Q: The target is a bacterial nucleotidyltransferase domain-containing protein: MVKASEASSPQAPHGEPDAARETGHPHPNRAAPQRLDPAVLEEIVRRVVEVAQPDRIILFGSAARGESGPDSDIDLLVIKSGVEHRRRLAEEIYLELSGIEVPVDVVVATPEDVERFGSRIGSVIRPALREGEEIYVA

The starting binder is a nanobody: QWQLVESGGGLVQAGGSLRLSCTASGFTVSNFFNGWYRQTAGNEREWVAFIFLSGRIEYADSVKGRFTISRDNAKNTVYLQMNSLKPEDTAVYYCATFSFSSRIPSSWGQGTPVTVSS

Folding the sequences together gives this model.
């Protein structure tokens, strides 16, 4: 019996959007946990909006839960209609974020991805929707 | 035109309290993310407290339990209640609003100095 309906479903270009990419390395020395600086977050969002013109951006992960530590990335779910190549858009976003002092992980999703994977246990989209903070809406 | 005006800074003894106010004109504060920052002499500006559009509030670890950010929409004003002040809290305090939109720039106040004497 085919198990194509499982977590590794073949019906999407990559099933879930890629969530495993790291954009940078932790700081070499951290004496105390750092909290997300909203001014840095604003610059990140401004750059993402410039490149992608997304419908929505959701901050998720440890920063959205108030649990950021010295090794924490900023995790963003970037939702945009009509994306033909999620990976290519993510690469354009990463290039635009060059020089940002904190590591940023970006997941690009379509509204269809959100509908299909938003309640799926194990998807990156589900915790972003449940725990995330919507920081941009077009 | 858009303005943020801080007030309420001053000199206070350690253990004391101050309430900072940040009143906006030209825009409605609740349509934006609101925050307080501070800058000590010779250091970069640091984040203190922040209100997300959802109303969720975050504090820097150094002020948790002592400082409270709040917003009065009727007065278009954001507050920072600072209790149990320490000499380390001495800084110029700035309020800010963020839209996270390329069309609407962030706004910053001119700053209000706070000195906590030992």
């Amino acid at each position: 019996m085919v198990k194509a309906s499982e977590a590794s479903s073949p019906q999407a270009p990559h099933g879930e959007p890629d969530a495993a990419r790291e954009t940078g390395h932790p700081h070499p020395n951290r004496a105390a946990p750092q909290r997300l600086d909203p001014a840095v977050l604003e610059e990140i969002v401004r750059r993402v909006v410039e490149v992608a013109q997304p419908d929505r951006i959701i901050l998720f992960g440890s920063a959205a839960r108030g649990e950021s530590g010295p090794d924490s990335d900023i995790d963003l779910l970037v939702i945009k209609s009509g994306v033909e190549h999620r990976r290519r858009l993510a690469e354009e976003i990463y290039l635009e974020l060059s020089g940002i002092e904190v590591p940023v992980d970006v997941v690009v999703a379509t509204p269809e991805d959100v509908e299909r994977f938003g309640s799926r246990i194990g998807s990156v989209i589900r915790p972003a929707l449940r725990e995330g903070e919507e920081i941009y809406v077009a | 035109q858009w303005q943020l005006v801080e007030s309420g800074g001053g000199l206070v003894q350690a253990g004391g309290s101050l309430r900072l106010s940040c009143t906006a004109s030209g825009f409605t504060v609740s349509n934006f993310f609101n925050g307080w920052y501070r800058q000590t002499a010779g250091n970069e500006r640091e984040w203190v407290a922040f209100i997300f559009l959802s109303g969720r509030i975050e504090y820097a670890d150094s002020v948790k339990g002592r400082f409270t950010i709040s917003r009065d929409n009727a007065k278009n004003t954001v507050y920072l209640q600072m209790n149990s002040l320490k000499p380390e809290d001495t800084a110029v305090y700035y309020c800010a609003t963020f839209s996270f939109s390329s069309r609407i720039p962030s706004s910053w106040g001119q700053g209000t100095p706070v000195t906590v004497s030992s």

With each chain numbered sequentially, how does the nanobody sit?

A: Every structure and binding outcome here is computed rather than measured. The binder's CDR3 residues Phe98 and Phe100 cover a target helix spanning Pro38 to Val45, and Phe100 joins CDR1's Phe33 against target Ile135. In CDR2, Phe50 rests on target Pro38, while Phe52, Ser54 and Arg56 gather around target Glu133. Framework residues Tyr37, Trp47 and Asp61 meet the target between Arg35 and Ala39.

Q: Call the best design so far the reference. Is the nanobody with S54N and S99Y a stronger binder?

A: No, it is predicted to be far weaker. In the reference, binder Ser54 hydrogen-bonds to target Glu133, and binder Ser99 only grazes the target. Larger side chains may crowd these sites, but the variant has no reliable pose to confirm that.

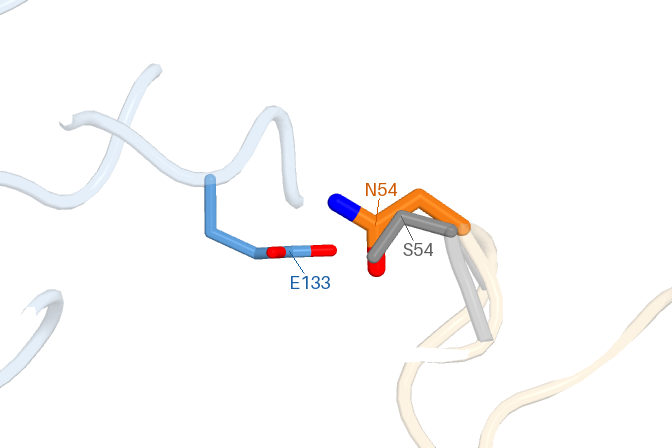
S54N is overlaid on the reference pose by target Glu133, with the old side chain gray, the new one orange and the target blue. The close-ups each come from a single predicted structure, whose polar contacts are dashed; some don't hold up in repeat predictions, and the text doesn't count them.

Q: Is the effect of F98M with F100L on affinity positive, negative or null?

A: Strongly negative, as modelled. Binder Phe98 lies against target Pro38, Ala39 and Glu42, and binder Phe100 against target Leu41, Glu42, Val45 and Ile135. The variant cannot be placed confidently. Both replacements are hydrophobic, which suggests that this surface also needs the breadth of an aromatic ring.

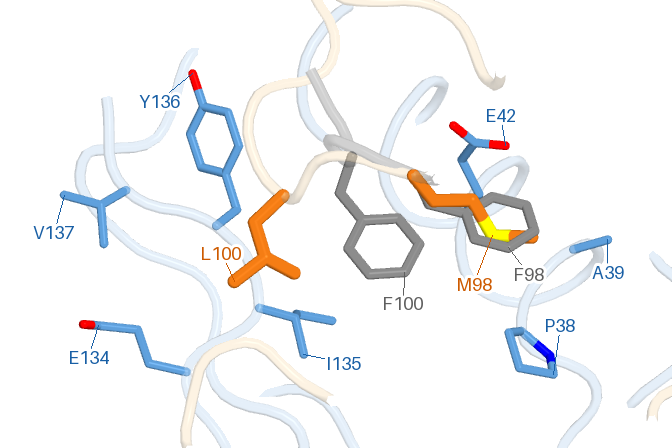
F98M and F100L are overlaid on the reference pose near target Pro38, Glu42 and Ile135.

Q: Is F52M with S54P an upgrade?

A: No, it is a predicted downgrade. Binder Phe52 contacts target Leu59 and Glu133, next to the hydrogen bond from binder Ser54. Methionine lacks the flat ring, and proline lacks the hydroxyl and constrains the backbone. Either could matter, though the new contacts are uncertain.

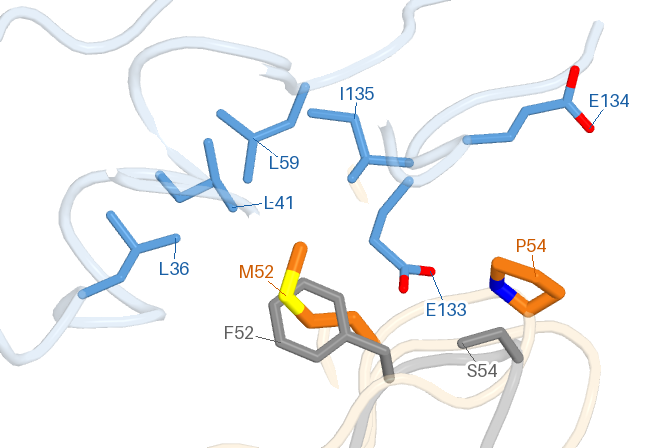
F52M and S54P appear with target Leu59 and Glu133.

Q: How would you characterise the effect of R56Y with F100L?

A: Very unfavourable: modelled binding suffers greatly, and no dependable pose emerges. Binder Arg56 forms a salt bridge with target Glu133 and a hydrogen bond to the target's Ala64 backbone. Tyrosine cannot supply the charge, and leucine probably covers less of the helix than binder Phe100.

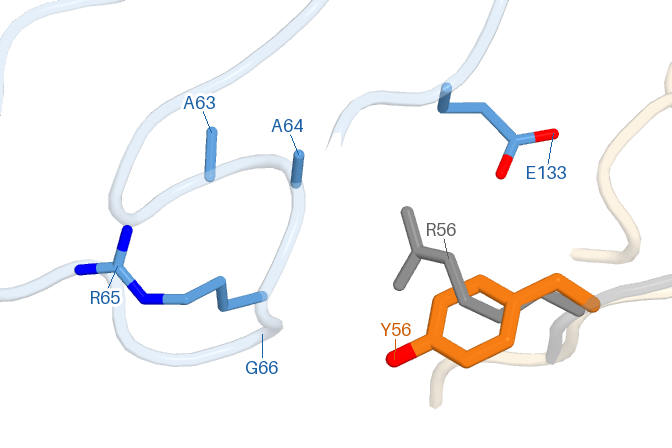
R56Y is overlaid on the reference pose near target Ala64 and Glu133.

Q: How does binding shift, if at all, with F50V and F98V?

A: It shifts downward in the prediction. Both original rings lean on target Pro38, and proline stacks well against aromatic faces. The short valines may fail to reach it, although their placement is unresolved.

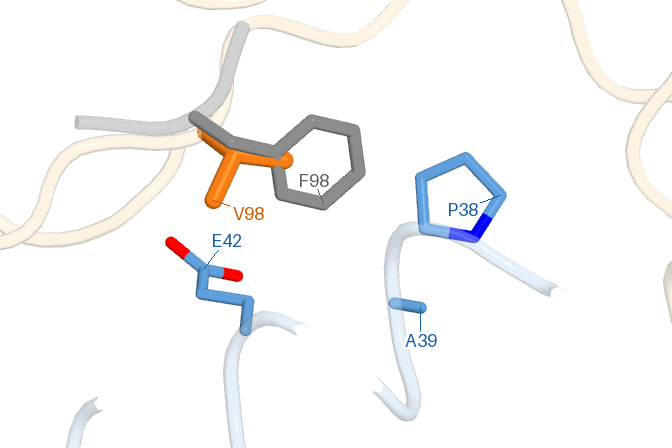
F98V is overlaid on the reference pose by target Pro38, Ala39 and Glu42.

Q: Is the design with S54N and R56L better, worse or the same?

A: Worse in predicted binding, with no trustworthy pose. Binder Ser54 and Arg56 are the polar partners of target Glu133. Leucine cannot pair with a carboxylate, and asparagine may put its hydrogen-bond donor in the wrong place.

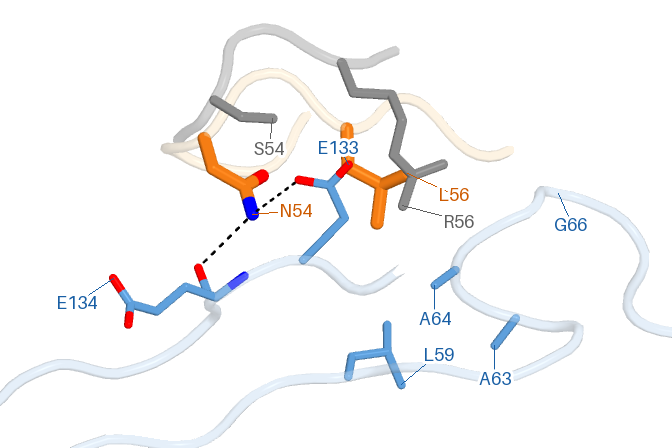
S54N and R56L appear with target Ala64 and Glu133.

Q: Does L53K with I57T make a stronger binder?

A: Yes, it is predicted to be far stronger, and it becomes the reference. Binder position 53 only brushes target Glu133 before and after, and position 57 has no steady contact either way. The pose shifts, bringing binder Glu58 against target Leu36 and separating binder Lys64 from the like-charged target Arg35. However, the salt bridges from binder Arg56 to target Glu133 and binder Asp61 to target Arg35 disappear. Lysine may suit the acidic surroundings, but the contacts do not clearly explain the gain.

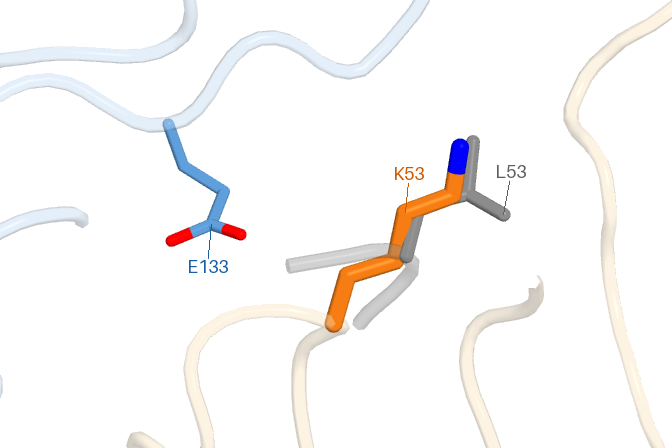
L53K appears beside target Glu133.

Q: Is the effect of F33L with E58Q positive, negative or null?

A: Positive for computed affinity, so both mutations join the reference. Binder Phe33 touches target Glu133 and Ile135, whereas Leu33 meets target Pro38. Binder Gln58 gives up target Leu36, keeps Gly66, and hydrogen-bonds to the target backbone at Ala63 and Ala64. Unlike glutamate, its amide can donate to backbone carbonyls, which plausibly helps. Binder Arg56 also regains its salt bridge. Neither mutation can be credited alone.

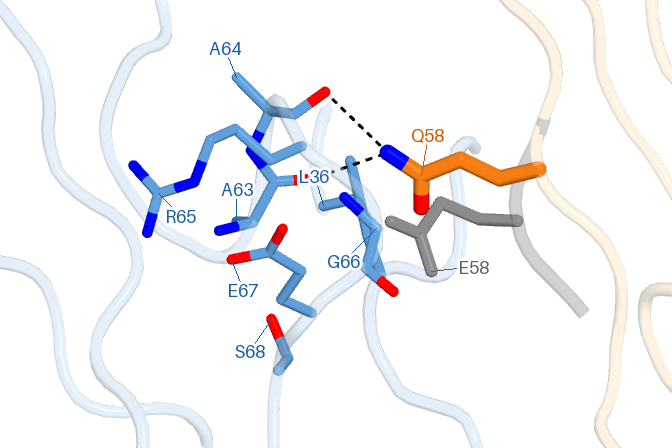
E58Q appears with target Leu36, Ala63, Ala64 and Gly66.

Q: Is F98V with S106R an upgrade over this reference?

A: No, the prediction is a steep downgrade, without a credible pose. Valine probably forfeits much of binder Phe98's contact with the target helix. Binder Ser106 only skims target Glu42, and any attraction that arginine offers there fails to rescue the design.

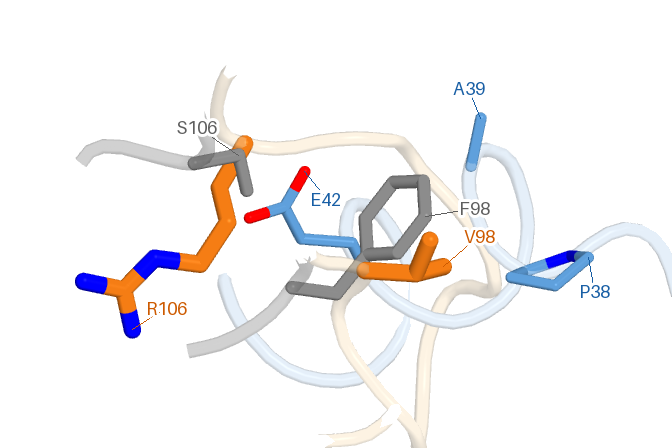
F98V and S106R are overlaid on the reference pose by target Pro38, Ala39 and Glu42.

Q: How would you describe the effect of F98L with S106N?

A: Unfavourable: expected binding suffers badly. Binder Asn106 gains a hydrogen bond to target Glu42, but binder Leu98 hardly reaches target Pro38 and Glu42. Binder Leu33 loses target Pro38, and binder Tyr37 loses its hydrogen bonds to target Asp37 and the Ala39 backbone. The ring may therefore hold neighbouring contacts in place as well.

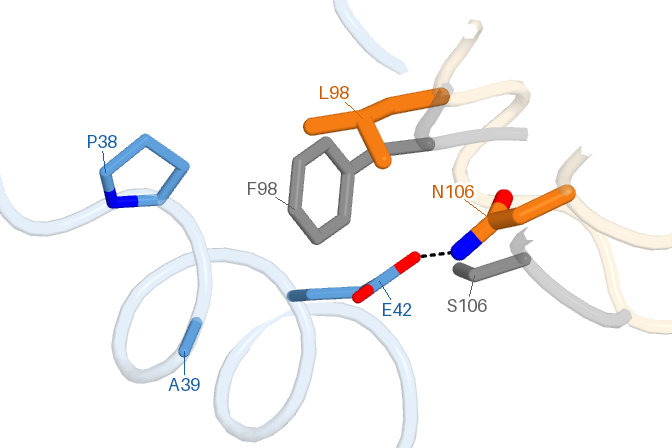
F98L and S106N appear with target Pro38, Ala39 and Glu42.

Q: Which way, if any, does binding move with F50R and R56A?

A: Sharply downward, by prediction. Binder Phe50 covers target Leu36 and Pro38, a nonpolar patch unlikely to welcome a charge. Alanine cannot reproduce binder Arg56's salt bridge to target Glu133 or its hydrogen bond to the target's Glu131 backbone. How the variant sits is unclear.

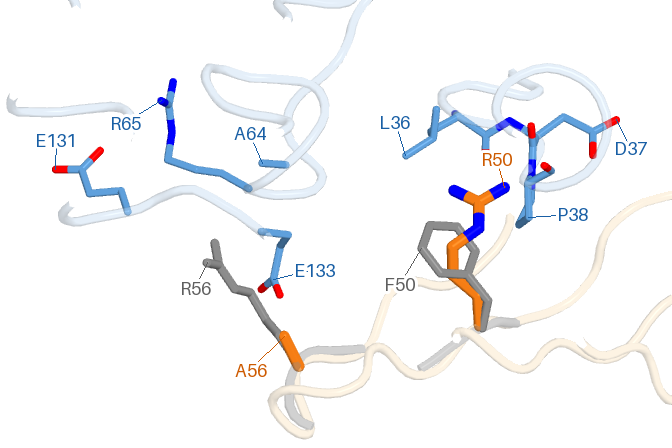
F50R and R56A are overlaid on the reference pose near target Leu36, Pro38, Glu131 and Glu133.

Q: Is S54K with S106E better, worse or the same?

A: Far worse in modelled binding. Binder Lys54 lies against target Glu133 and bonds to the target's Gly132 backbone, but serine's hydrogen bond to Glu133 is gone. Binder Glu106 sits close to target Glu42, where repulsion is likely. A new backbone hydrogen bond from binder Phe100 to that same glutamate does not compensate.

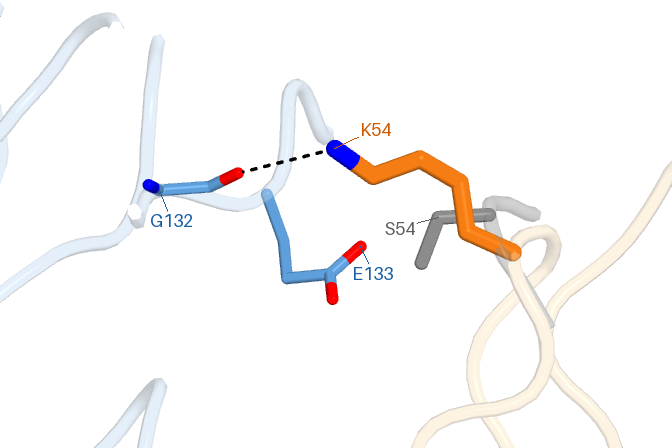
S54K appears with target Gly132 and Glu133.

Q: Is the design with S54T and R56E stronger than the reference?

A: No, it is computed to be much weaker, and its pose is unsettled. Threonine keeps the hydroxyl of binder Ser54 but adds a methyl group. Glutamate reverses the charge facing target Glu133, a plausible cause, though the two effects are not separated.

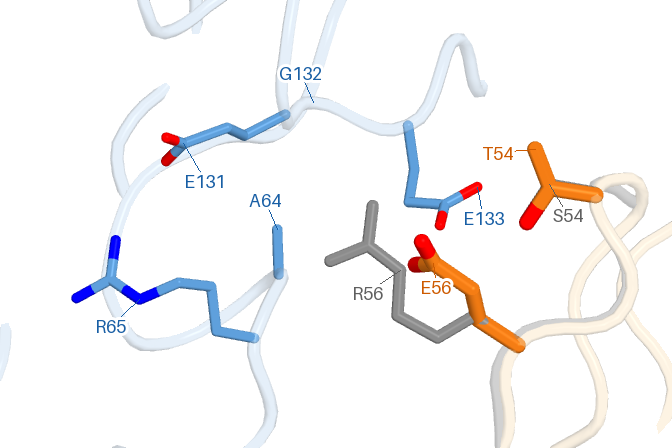
S54T and R56E are overlaid on the reference pose near target Glu131 and Glu133.

Q: Do F50E and F52L have a positive, negative or null effect?

A: A large negative one on predicted affinity. Binder Glu50 still contacts target Leu36 and Pro38, probably at a cost for placing charge against nonpolar groups. Binder Leu52 keeps target Glu133 but trades Leu59 for Ala64. Binder Arg56 also loses its salt bridge, and binder Gln58 its bond to target Ala64.

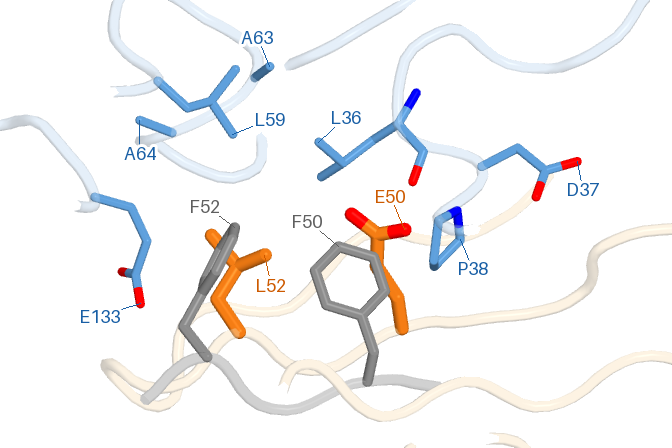
F50E and F52L appear with target Leu36, Pro38, Leu59, Ala64 and Glu133.

Q: Would R56W with F98N be an upgrade?

A: No, it is modelled as a major downgrade. Tryptophan puts uncharged bulk where binder Arg56 pairs with target Glu133, and asparagine puts a small polar group where binder Phe98 covers the helix. Both patches may suffer, but there is no firm pose to show it.

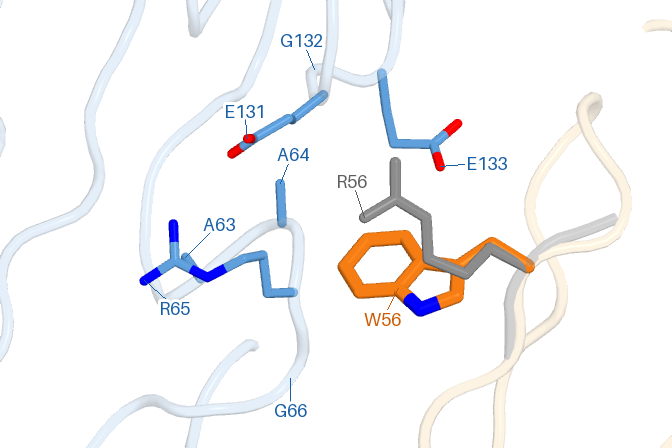
R56W is overlaid on the reference pose near target Ala64, Glu131 and Glu133.

Q: What is the effect of F52M with K53N on binding?

A: Highly unfavourable, as predicted. Binder Met52 keeps target Glu133 but loses Leu59, while binder position 53 stays peripheral. Binder Gln58 loses its bond to target Ala64, although binder Ser54 and Ser99 gain backbone hydrogen bonds. Both leucine and methionine miss target Leu59, suggesting that binder Phe52's ring is what reaches it.

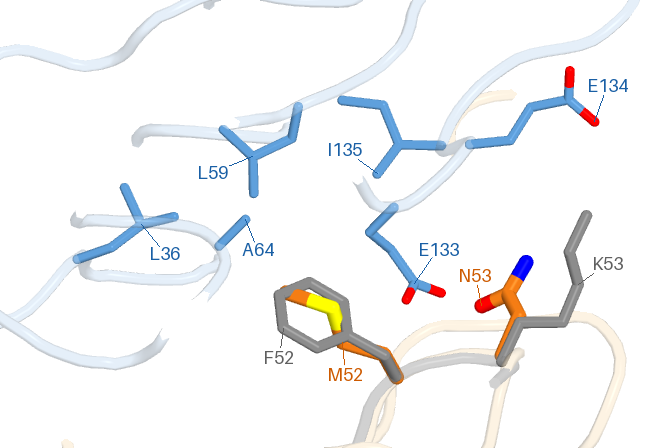
F52M and K53N appear with target Leu59, Glu133 and Glu134.

Q: Does binding shift with R56K and Q58E?

A: It is expected to shift downward. Binder Lys56 keeps the salt bridge to target Glu133 and the bond to the Glu131 backbone, but loses arginine's packing. Binder Glu58 bonds to target Ser68 and the Gly66 backbone instead of Ala63 and Ala64. Either difference could account for the decline.

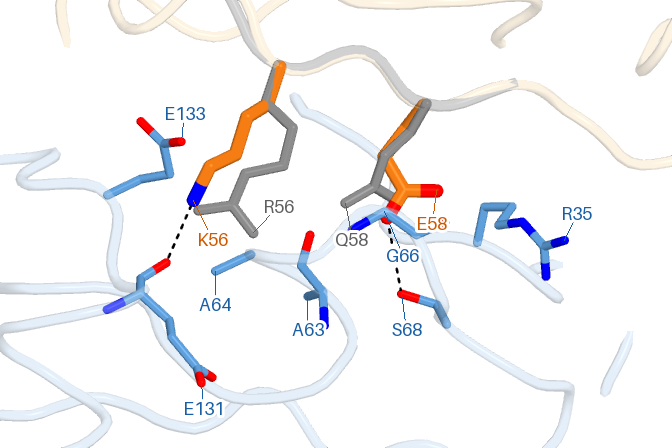
R56K and Q58E appear near target Ala64, Gly66, Ser68 and Glu133, with the old binder overlaid on the new pose.

Q: Which design ranks best overall?

A: The one carrying F33L, L53K, I57T and E58Q, predicted to bind far better than the start: QWQLVESGGGLVQAGGSLRLSCTASGFTVSNFLNGWYRQTAGNEREWVAFIFKSGRTQYADSVKGRFTISRDNAKNTVYLQMNSLKPEDTAVYYCATFSFSSRIPSSWGQGTPVTVSS

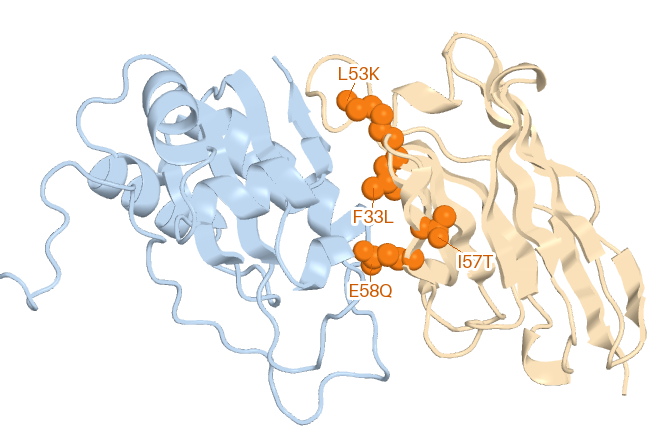
The final complex shows the target in pale blue and the binder in pale orange, with side chains that differ from the start as orange spheres.

Q: What does this target want from a binder?

A: The mutations come in pairs, so preferences at single positions are inferences. The predictions favour aromatic rings at binder positions 98 and 100 over the target helix, at 50 against target Leu36 and Pro38, and at 52 reaching target Leu59. Binder Leu33, Tyr37, Trp47 and Asp61 complete the contact with target Arg35 to Ala39.

Around target Glu133, they favour a small hydroxyl at binder position 54 and arginine at 56, although one improved design lacks that salt bridge. A neutral amide at binder 58 appears to suit the target backbone at Ala63 and Ala64. Binder Lys53 and Thr57 are favoured together despite little direct contact.

The predictions argue against replacing those four rings with smaller or nonaromatic side chains, putting charge on the nonpolar patch, enlarging binder Ser54, or pointing acidic groups at target Glu42 or Glu133.